A cysteine, the only one in the chain, lay on a helix at the site studied here, with a stretch of strand and several loops nearby. It belonged to YafQ, the mRNA-cleaving toxin of the YafQ-DinJ toxin-antitoxin module from Gammaproteobacteria. The binder was a nanobody of 121 residues. Every structure and outcome below was computed, and none was measured at the bench.

Target sequence: MKVMQTPRFQRAAKKLKRSQKADLDNAIRCLIEEPDIGDVKVGDLAGIRVYKFKMTGQLTLLAYRYDDGELTLTLLMLGSHENFYRDLKR

Starting nanobody: QVQLQESGGGLVQAGGSLRLSCAASGRIFSIHEMGWYRQAPGKERELVATIFRSGFSTYADSVRGRFTIARDNAKNTVYLQMNSLNPEDTAVYYCNAFVLDKETRETFDYWGQGTQVTVSS

Modelled complex:
């Protein structure tokens, strides 16, 4: 499985504390094992999936794409529930 | 749809140990993660430890090295082993189950009633 990250995702991940990073790393591992676990989005967000997990006890959303033909997981955005979908659209 | 029952709290001397238990019932196959939180008087509830279905565990910095979270999947029970307790660990401890429904992708939090831990100096 090839894992790619967007600059937006990289910037968000860089700001995380060690304990938050550990939860993110576990969430990514879960996605690698089960890439279809995220909620499939439609419309303007077609092709995007959103995985919900706890980061140090806080509900956190991870937007991603999965290309099963190329076995590629692309991490798009990380954020809290508030304004997440608006920000994902830009 | 998930019920949680905590037990094992009580009064203990500083330096002592306690083991908390949280038994889950109901739609337990939907549980993605379980954890322990605590709330001291006048403070906000804080995360103590989590454990995933896979066994991956995380800890708050204040308890790392002293507390251990473990799961017995056969009994659907999560334990918190608390060693080297000090008075700052005094709080009501709450069990939490985080459910992710794979069909609907909805998430839910379920909470136990809480169990008191008091550490005397």
């Amino acid at each position: 499985m090839k894992v790619m990250q967007t600059p937006r995702f990289q910037r968000a991940a860089k700001k995380l504390k060690r304990s938050q990073k550990a939860d993110l790393d576990n969430a990514i591992r879960c996605l690698i094992e089960e890439p279809d676990i995220g909620d499939v989005k439609v419309g303007d967000l077609a092709g995007i999936r959103v995985y919900k997990f706890k980061m140090t006890g806080q509900l956190t959303l991870l937007a991603y794409r999965y290309d099963d033909g190329e076995l590629t997981l692309t991490l798009l955005m990380l954020g809290s529930h508030e304004n997440f979908y608006r920000d994902l659209k830009r | 749809q998930v019920q949680l029952q905590e037990s094992g709290g009580g009064l203990v001397q500083a330096g002592g140990s306690l083991r908390l238990s949280c038994a889950a019932s109901g739609r337990i196959f939907s549980i993605h993660e379980m954890g322990w939180y605590r709330q001291a008087p006048g403070k906000e509830r804080e995360l103590v430890a989590t454990i995933f279905r896979s066994g991956f565990s995380t800890y708050a910095d204040s308890v790392r090295g002293r507390f251990t979270i473990a799961r017995d999947n056969a009994k659907n029970t999560v334990y918190l082993q608390m060693n080297s307790l000090n008075p700052e660990d005094t709080a009501v401890y709450y069990c939490n189950a985080f459910v992710l429904d794979k069909e609907t992708r909805e998430t839910f939090d379920y909470w136990g009633q809480g169990t008191q831990v008091t550490v005397s100096s």

Residues were numbered sequentially along each chain, without an antibody numbering scheme. Each mutant carried one swap in the binder and was compared with the running best, initially the starting design.

## Mutant 1: position 33

Swapping E to Q at position 33 brought a large improvement in predicted binding. This CDR1 glutamate had rested against the target's K54. Glutamine kept that contact and added a hydrogen bond to the K54 backbone, plausibly because an amide can donate a hydrogen bond where a carboxylate cannot. The binder's F52 also gained contact with the target's A27, and its T58 with the target's D23. This mutant became the running best.

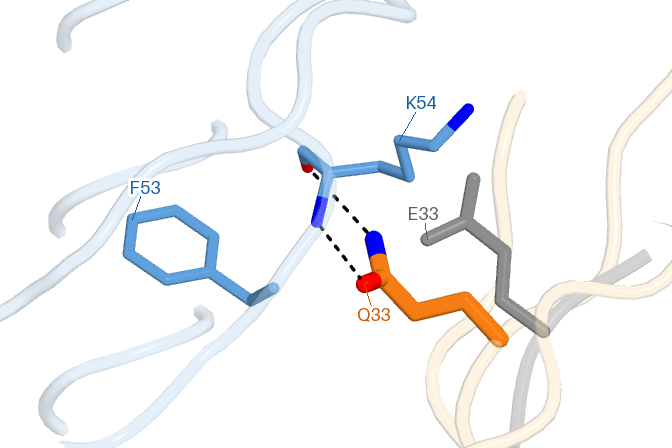
E to Q at position 33 beside target F53 and K54, with the old side chain in gray, the new one in orange and target residues in blue. Only one of the repeated predictions is pictured each time, with dashes for its possible hydrogen bonds; a bond that most other predictions lack is treated as absent in the text.

## Mutant 2: position 54

The computed outcome for S to I at position 54, set against the running best, was a wash. The CDR2 serine had only grazed the target's C30 and E33, whereas isoleucine settled against C30. That added hydrophobic contact apparently earned little, and serine stayed.

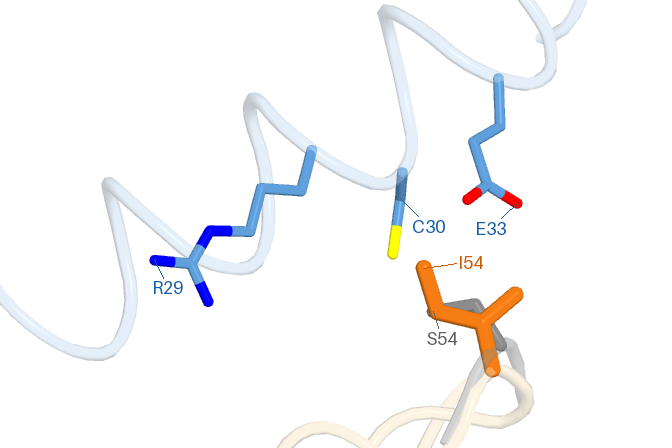
S to I at position 54, near target R29, C30 and E33.

## Mutant 3: position 56

With F to L at position 56, predicted binding held steady. Like the CDR2 phenylalanine, leucine lay against N26 and R29 on the target's helix, suggesting that this surface did not require an aromatic ring. The swap was not kept.

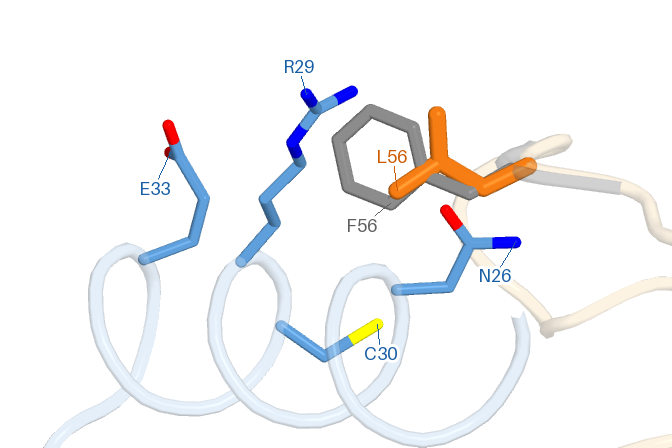
F to L at position 56, with target N26, R29, C30 and E33.

## Mutant 4: position 52

In the modelled complex, F to Y at position 52 decreased binding. This CDR2 phenylalanine had bridged the target's helix, at N26, A27 and C30, and its strand, at F53. Tyrosine kept those helix contacts and hydrogen-bonded to the backbone of the target's D23, but lost F53. Accommodating the hydroxyl may have drawn the ring away from its aromatic partner. Phenylalanine stayed.

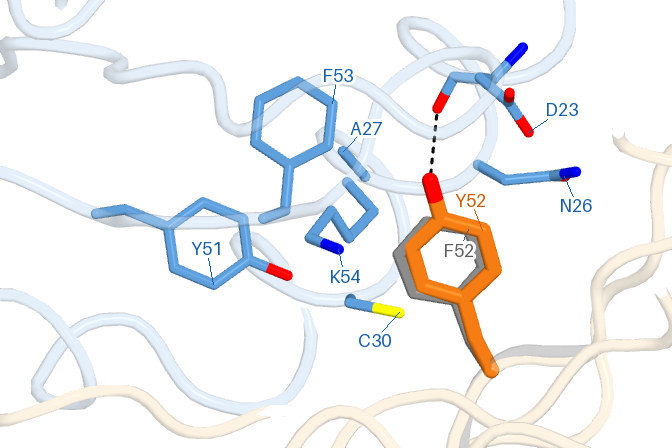
F to Y at position 52, among target D23, N26, A27, C30, Y51, F53 and K54.

## Mutant 5: position 58

Predicted affinity for the mutant with T to S at position 58 went up. The CDR2 threonine had hydrogen-bonded to the target's D23 and N26 while pressing against D23. Serine kept only the hydrogen bond to D23, so the contacts alone did not explain the gain. Perhaps losing the methyl group eased a tight fit. Serine joined Q33 in the running best.

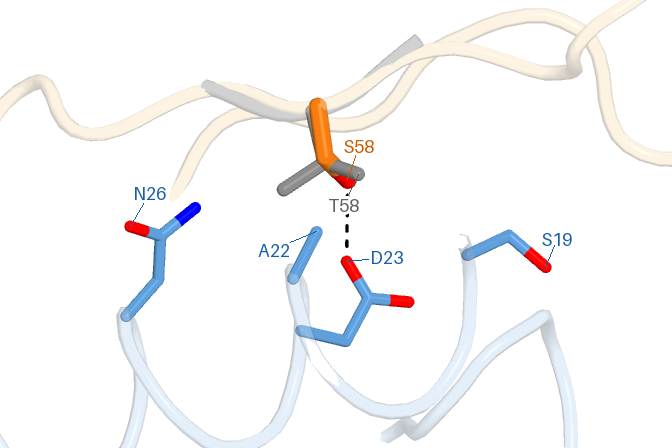
T to S at position 58, facing target S19, A22, D23 and N26.

## Mutant 6: position 58

Changing S to Y at position 58 pushed predicted binding downward. Tyrosine spread across the target's S19, D23 and T56 but gave up the hydrogen bond to D23. The binder's framework R64 also lost contact with the like-charged R18 of the target. A small hydroxyl side chain seemed to suit the aspartate better than a bulky ring, and serine was retained.

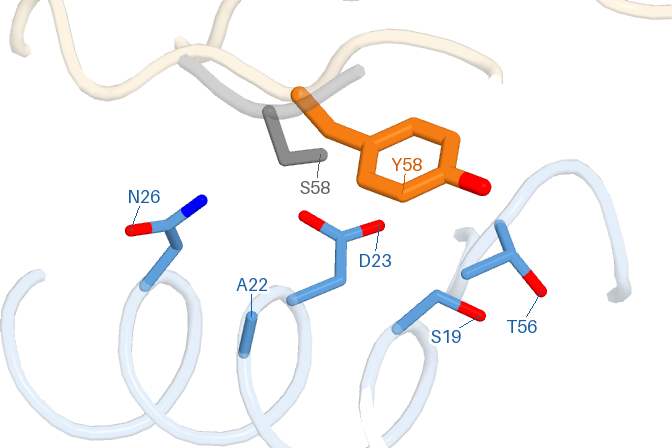
S to Y at position 58, with target S19, A22, D23, N26 and T56.

## Mutant 7: position 56

Giving the binder F to M at position 56 produced no real change in expected binding. In the running best, phenylalanine lay along the target's N26, R29, C30 and E33, of which methionine kept only N26. Elsewhere, binder H32, F52 and L100 gained contacts with target C30, D23 and Y51 respectively, while binder R105 lost its salt bridge to target D39. These shifts may have offset each other. The running best stood.

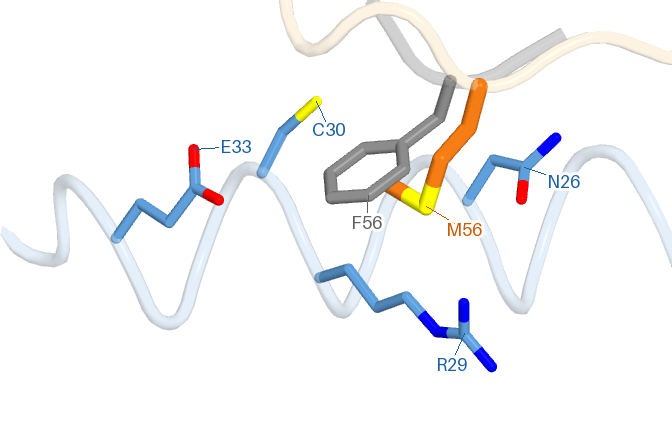
F to M at position 56, alongside target N26, R29, C30 and E33.

## Mutant 8: position 54

Against the running best, the predicted result of S to G at position 54 was a gain. Serine had brushed the target's C30 and E33, and glycine merely skimmed E33. However, binder H32 now reached target C30, and binder F52 reached target D23. Those contacts had also appeared in mutant 7 without a net benefit, so they were at most a partial explanation. Glycine's backbone freedom may have let CDR2 seat more comfortably. The swap was carried forward.

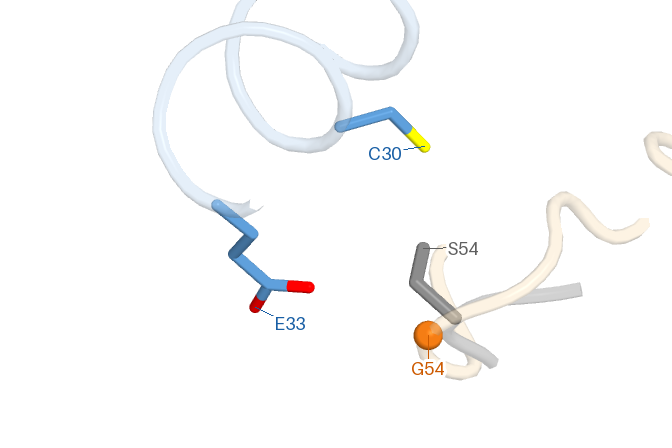
S to G at position 54, next to target C30 and E33.

## Mutant 9: position 56

For Y in place of F at position 56, computed binding remained about level. Tyrosine preserved the contacts with the target's N26, R29, C30 and E33 and added a hydrogen bond to E33. That bond may only have replaced ones made with water. Phenylalanine stayed, at a position that had tolerated leucine, methionine and tyrosine alike.

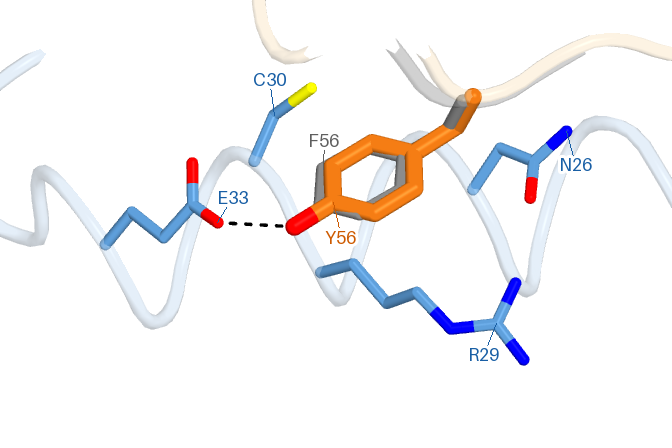
F to Y at position 56, against target N26, R29, C30 and E33.

## Mutant 10: position 32

As modelled, H to L at position 32 left binding essentially unaffected. The CDR1 histidine had touched the target's C30 and Y51 and hydrogen-bonded to Y51, while leucine made only glancing contact with target I37 and K52. The binder's R53 took over from its L100 against I37. The histidine's hydrogen bond thus appeared dispensable, but the swap was not adopted.

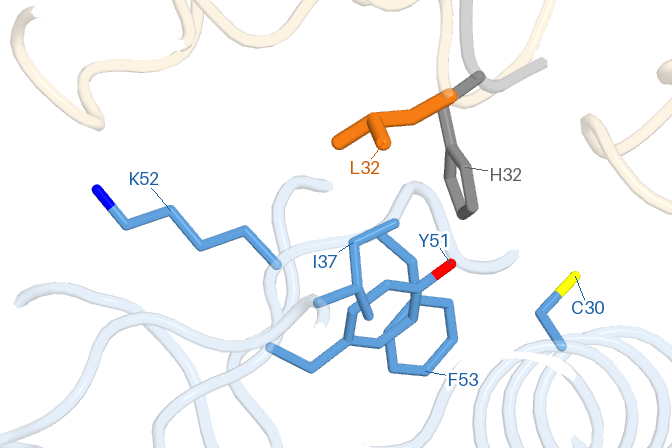
H to L at position 32, with target C30, I37, Y51, K52 and F53.

## Mutant 11: position 98

Predicted affinity fell with F to V at position 98. The CDR3 phenylalanine had covered the target's F53, K54 and L59, whereas valine scarcely reached K52, K54 and L59. Binder H32 lost its contact with C30 and its hydrogen bond to Y51, and binder F52 left D23. New contacts from binder T107 to target D39 and K52, and from binder D109 to target K54, did not compensate. Valine was probably too short to cover this greasy patch, and phenylalanine stayed.

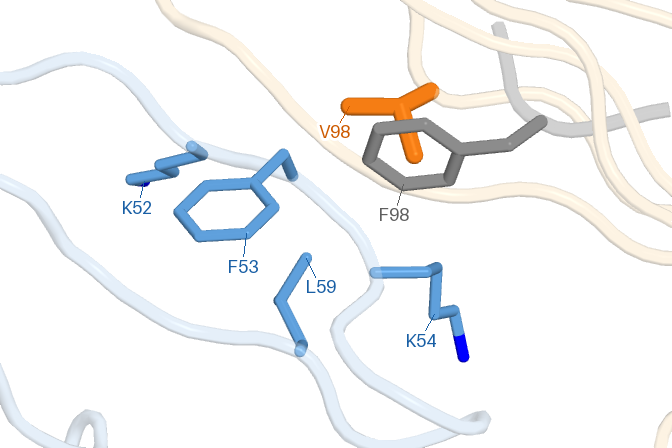
F to V at position 98, over target K52, F53, K54 and L59.

## Mutant 12: position 33

Swapping Q to K at position 33 drove predicted binding sharply downward. Glutamine had leaned on the target's K54 and hydrogen-bonded to its backbone. The lysine mutant could not be placed reliably on the target, so its contacts were unknown. Repulsion between the two lysines was a plausible cause. Glutamine was retained.

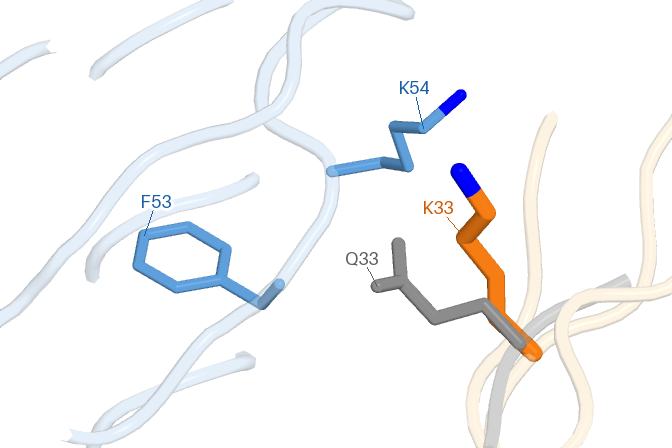
Q to K at position 33 near target F53 and K54, with the mutant laid onto the earlier design's pose.

## Mutant 13: position 33

Putting L in place of Q at position 33 caused a large loss of predicted binding. Leucine still lay against the target's K54 but could not hydrogen-bond to its backbone, and binder F52 lost touch with target D23. Glutamate, lysine and leucine had all fared far worse than glutamine, which suggested a need for a neutral side chain able to make that bond. The running best was unchanged.

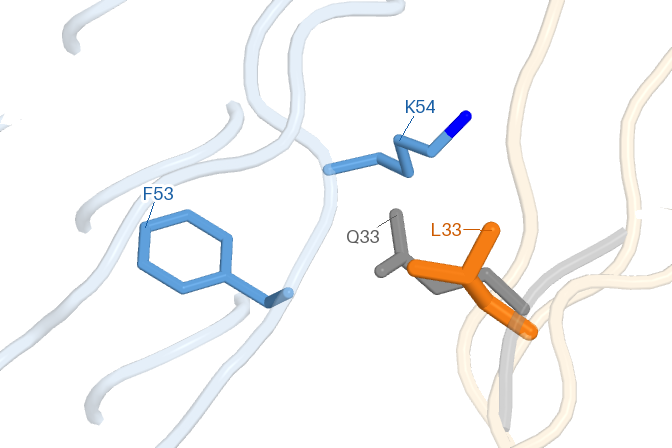
Q to L at position 33, beside target F53 and K54.

## Mutant 14: position 52

The computed outcome for F to Y at position 52, now in a binder carrying G54 and S58, was a loss. Tyrosine hydrogen-bonded to the backbone of the target's D23 and K54 and stayed against N26, A27 and C30, but gave up phenylalanine's nonpolar contacts with D23 and F53. As in mutant 4, new polar bonds apparently could not repay the loss of F53. The swap was dropped.

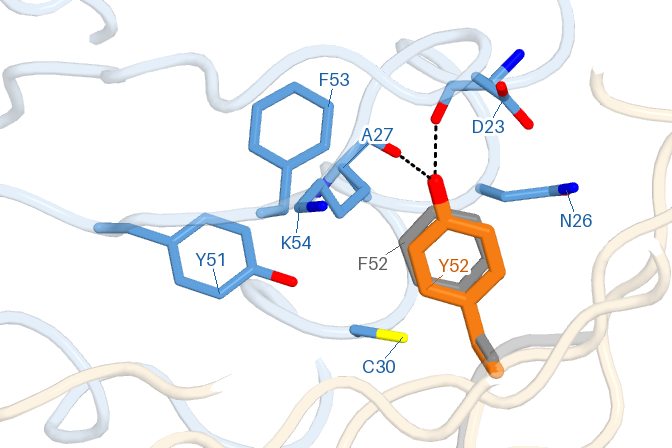
F to Y at position 52, surrounded by target D23, N26, A27, C30, Y51, F53 and K54.

## Mutant 15: position 100

With L to V at position 100, expected binding hardly moved. The CDR3 leucine had rested on the target's I37 and Y51, while valine only grazed K52. Binder H32 and R53 moved against I37, perhaps filling in, although H32 lost its contact with C30 and its hydrogen bond to Y51. Binder R105 also came near the like-charged K41 of the target. Leucine stayed.

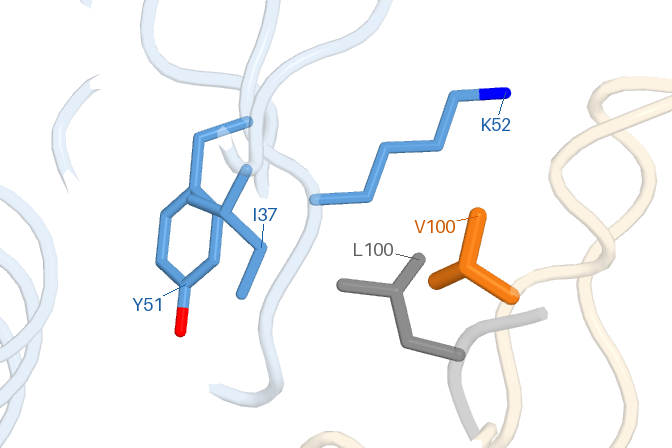
L to V at position 100, with target I37, Y51 and K52.

## Mutant 16: position 53

According to the modelling, R to V at position 53 made no real difference to binding. The CDR2 arginine had only skirted the target's C30 and E34, and valine just brushed C30, consistent with a peripheral role. Binder R105 lost its salt bridge to target D39 without evident cost. The swap was not kept.

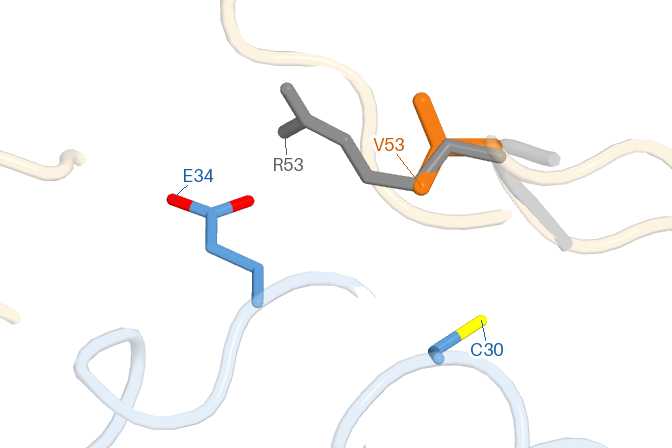
R to V at position 53, near target C30 and E34.

## What the predictions favored

The overall best was mutant 8, combining E to Q at position 33, S to G at position 54 and T to S at position 58. Its predicted binding was far better than the starting design's, and its interface was modelled with confidence.

Final nanobody: QVQLQESGGGLVQAGGSLRLSCAASGRIFSIHQMGWYRQAPGKERELVATIFRGGFSSYADSVRGRFTIARDNAKNTVYLQMNSLNPEDTAVYYCNAFVLDKETRETFDYWGQGTQVTVSS

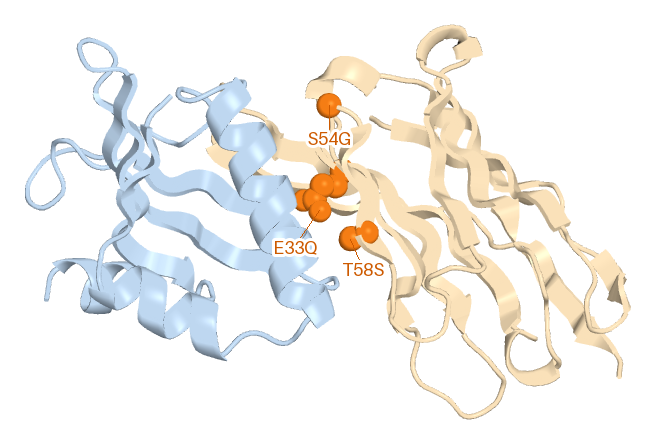
The whole final complex, with the target in pale blue, the binder in pale orange and the side chains that differ from the start as orange spheres.

Above all, the predictions favored glutamine at binder position 33, where a neutral amide could hydrogen-bond to the backbone of the target's K54. They favored phenylalanine at 52 and 98, both touching the target's F53, with one ring reaching the helix and the other K54 and L59. Small residues did best at two CDR2 positions: serine at 58, bonding to the target's D23, and glycine at 54.

Binder positions 32, 53, 56 and 100 tolerated the swaps tried. The framework contacts of binder Y37 and L47 with target G57 and T56 went untested, as did the salt bridge from binder D109 to target K54. The choices to avoid, on these predictions, were a charged or purely hydrophobic side chain at 33, a hydroxyl on the ring at 52, a bulky ring at 58 and a short side chain at 98.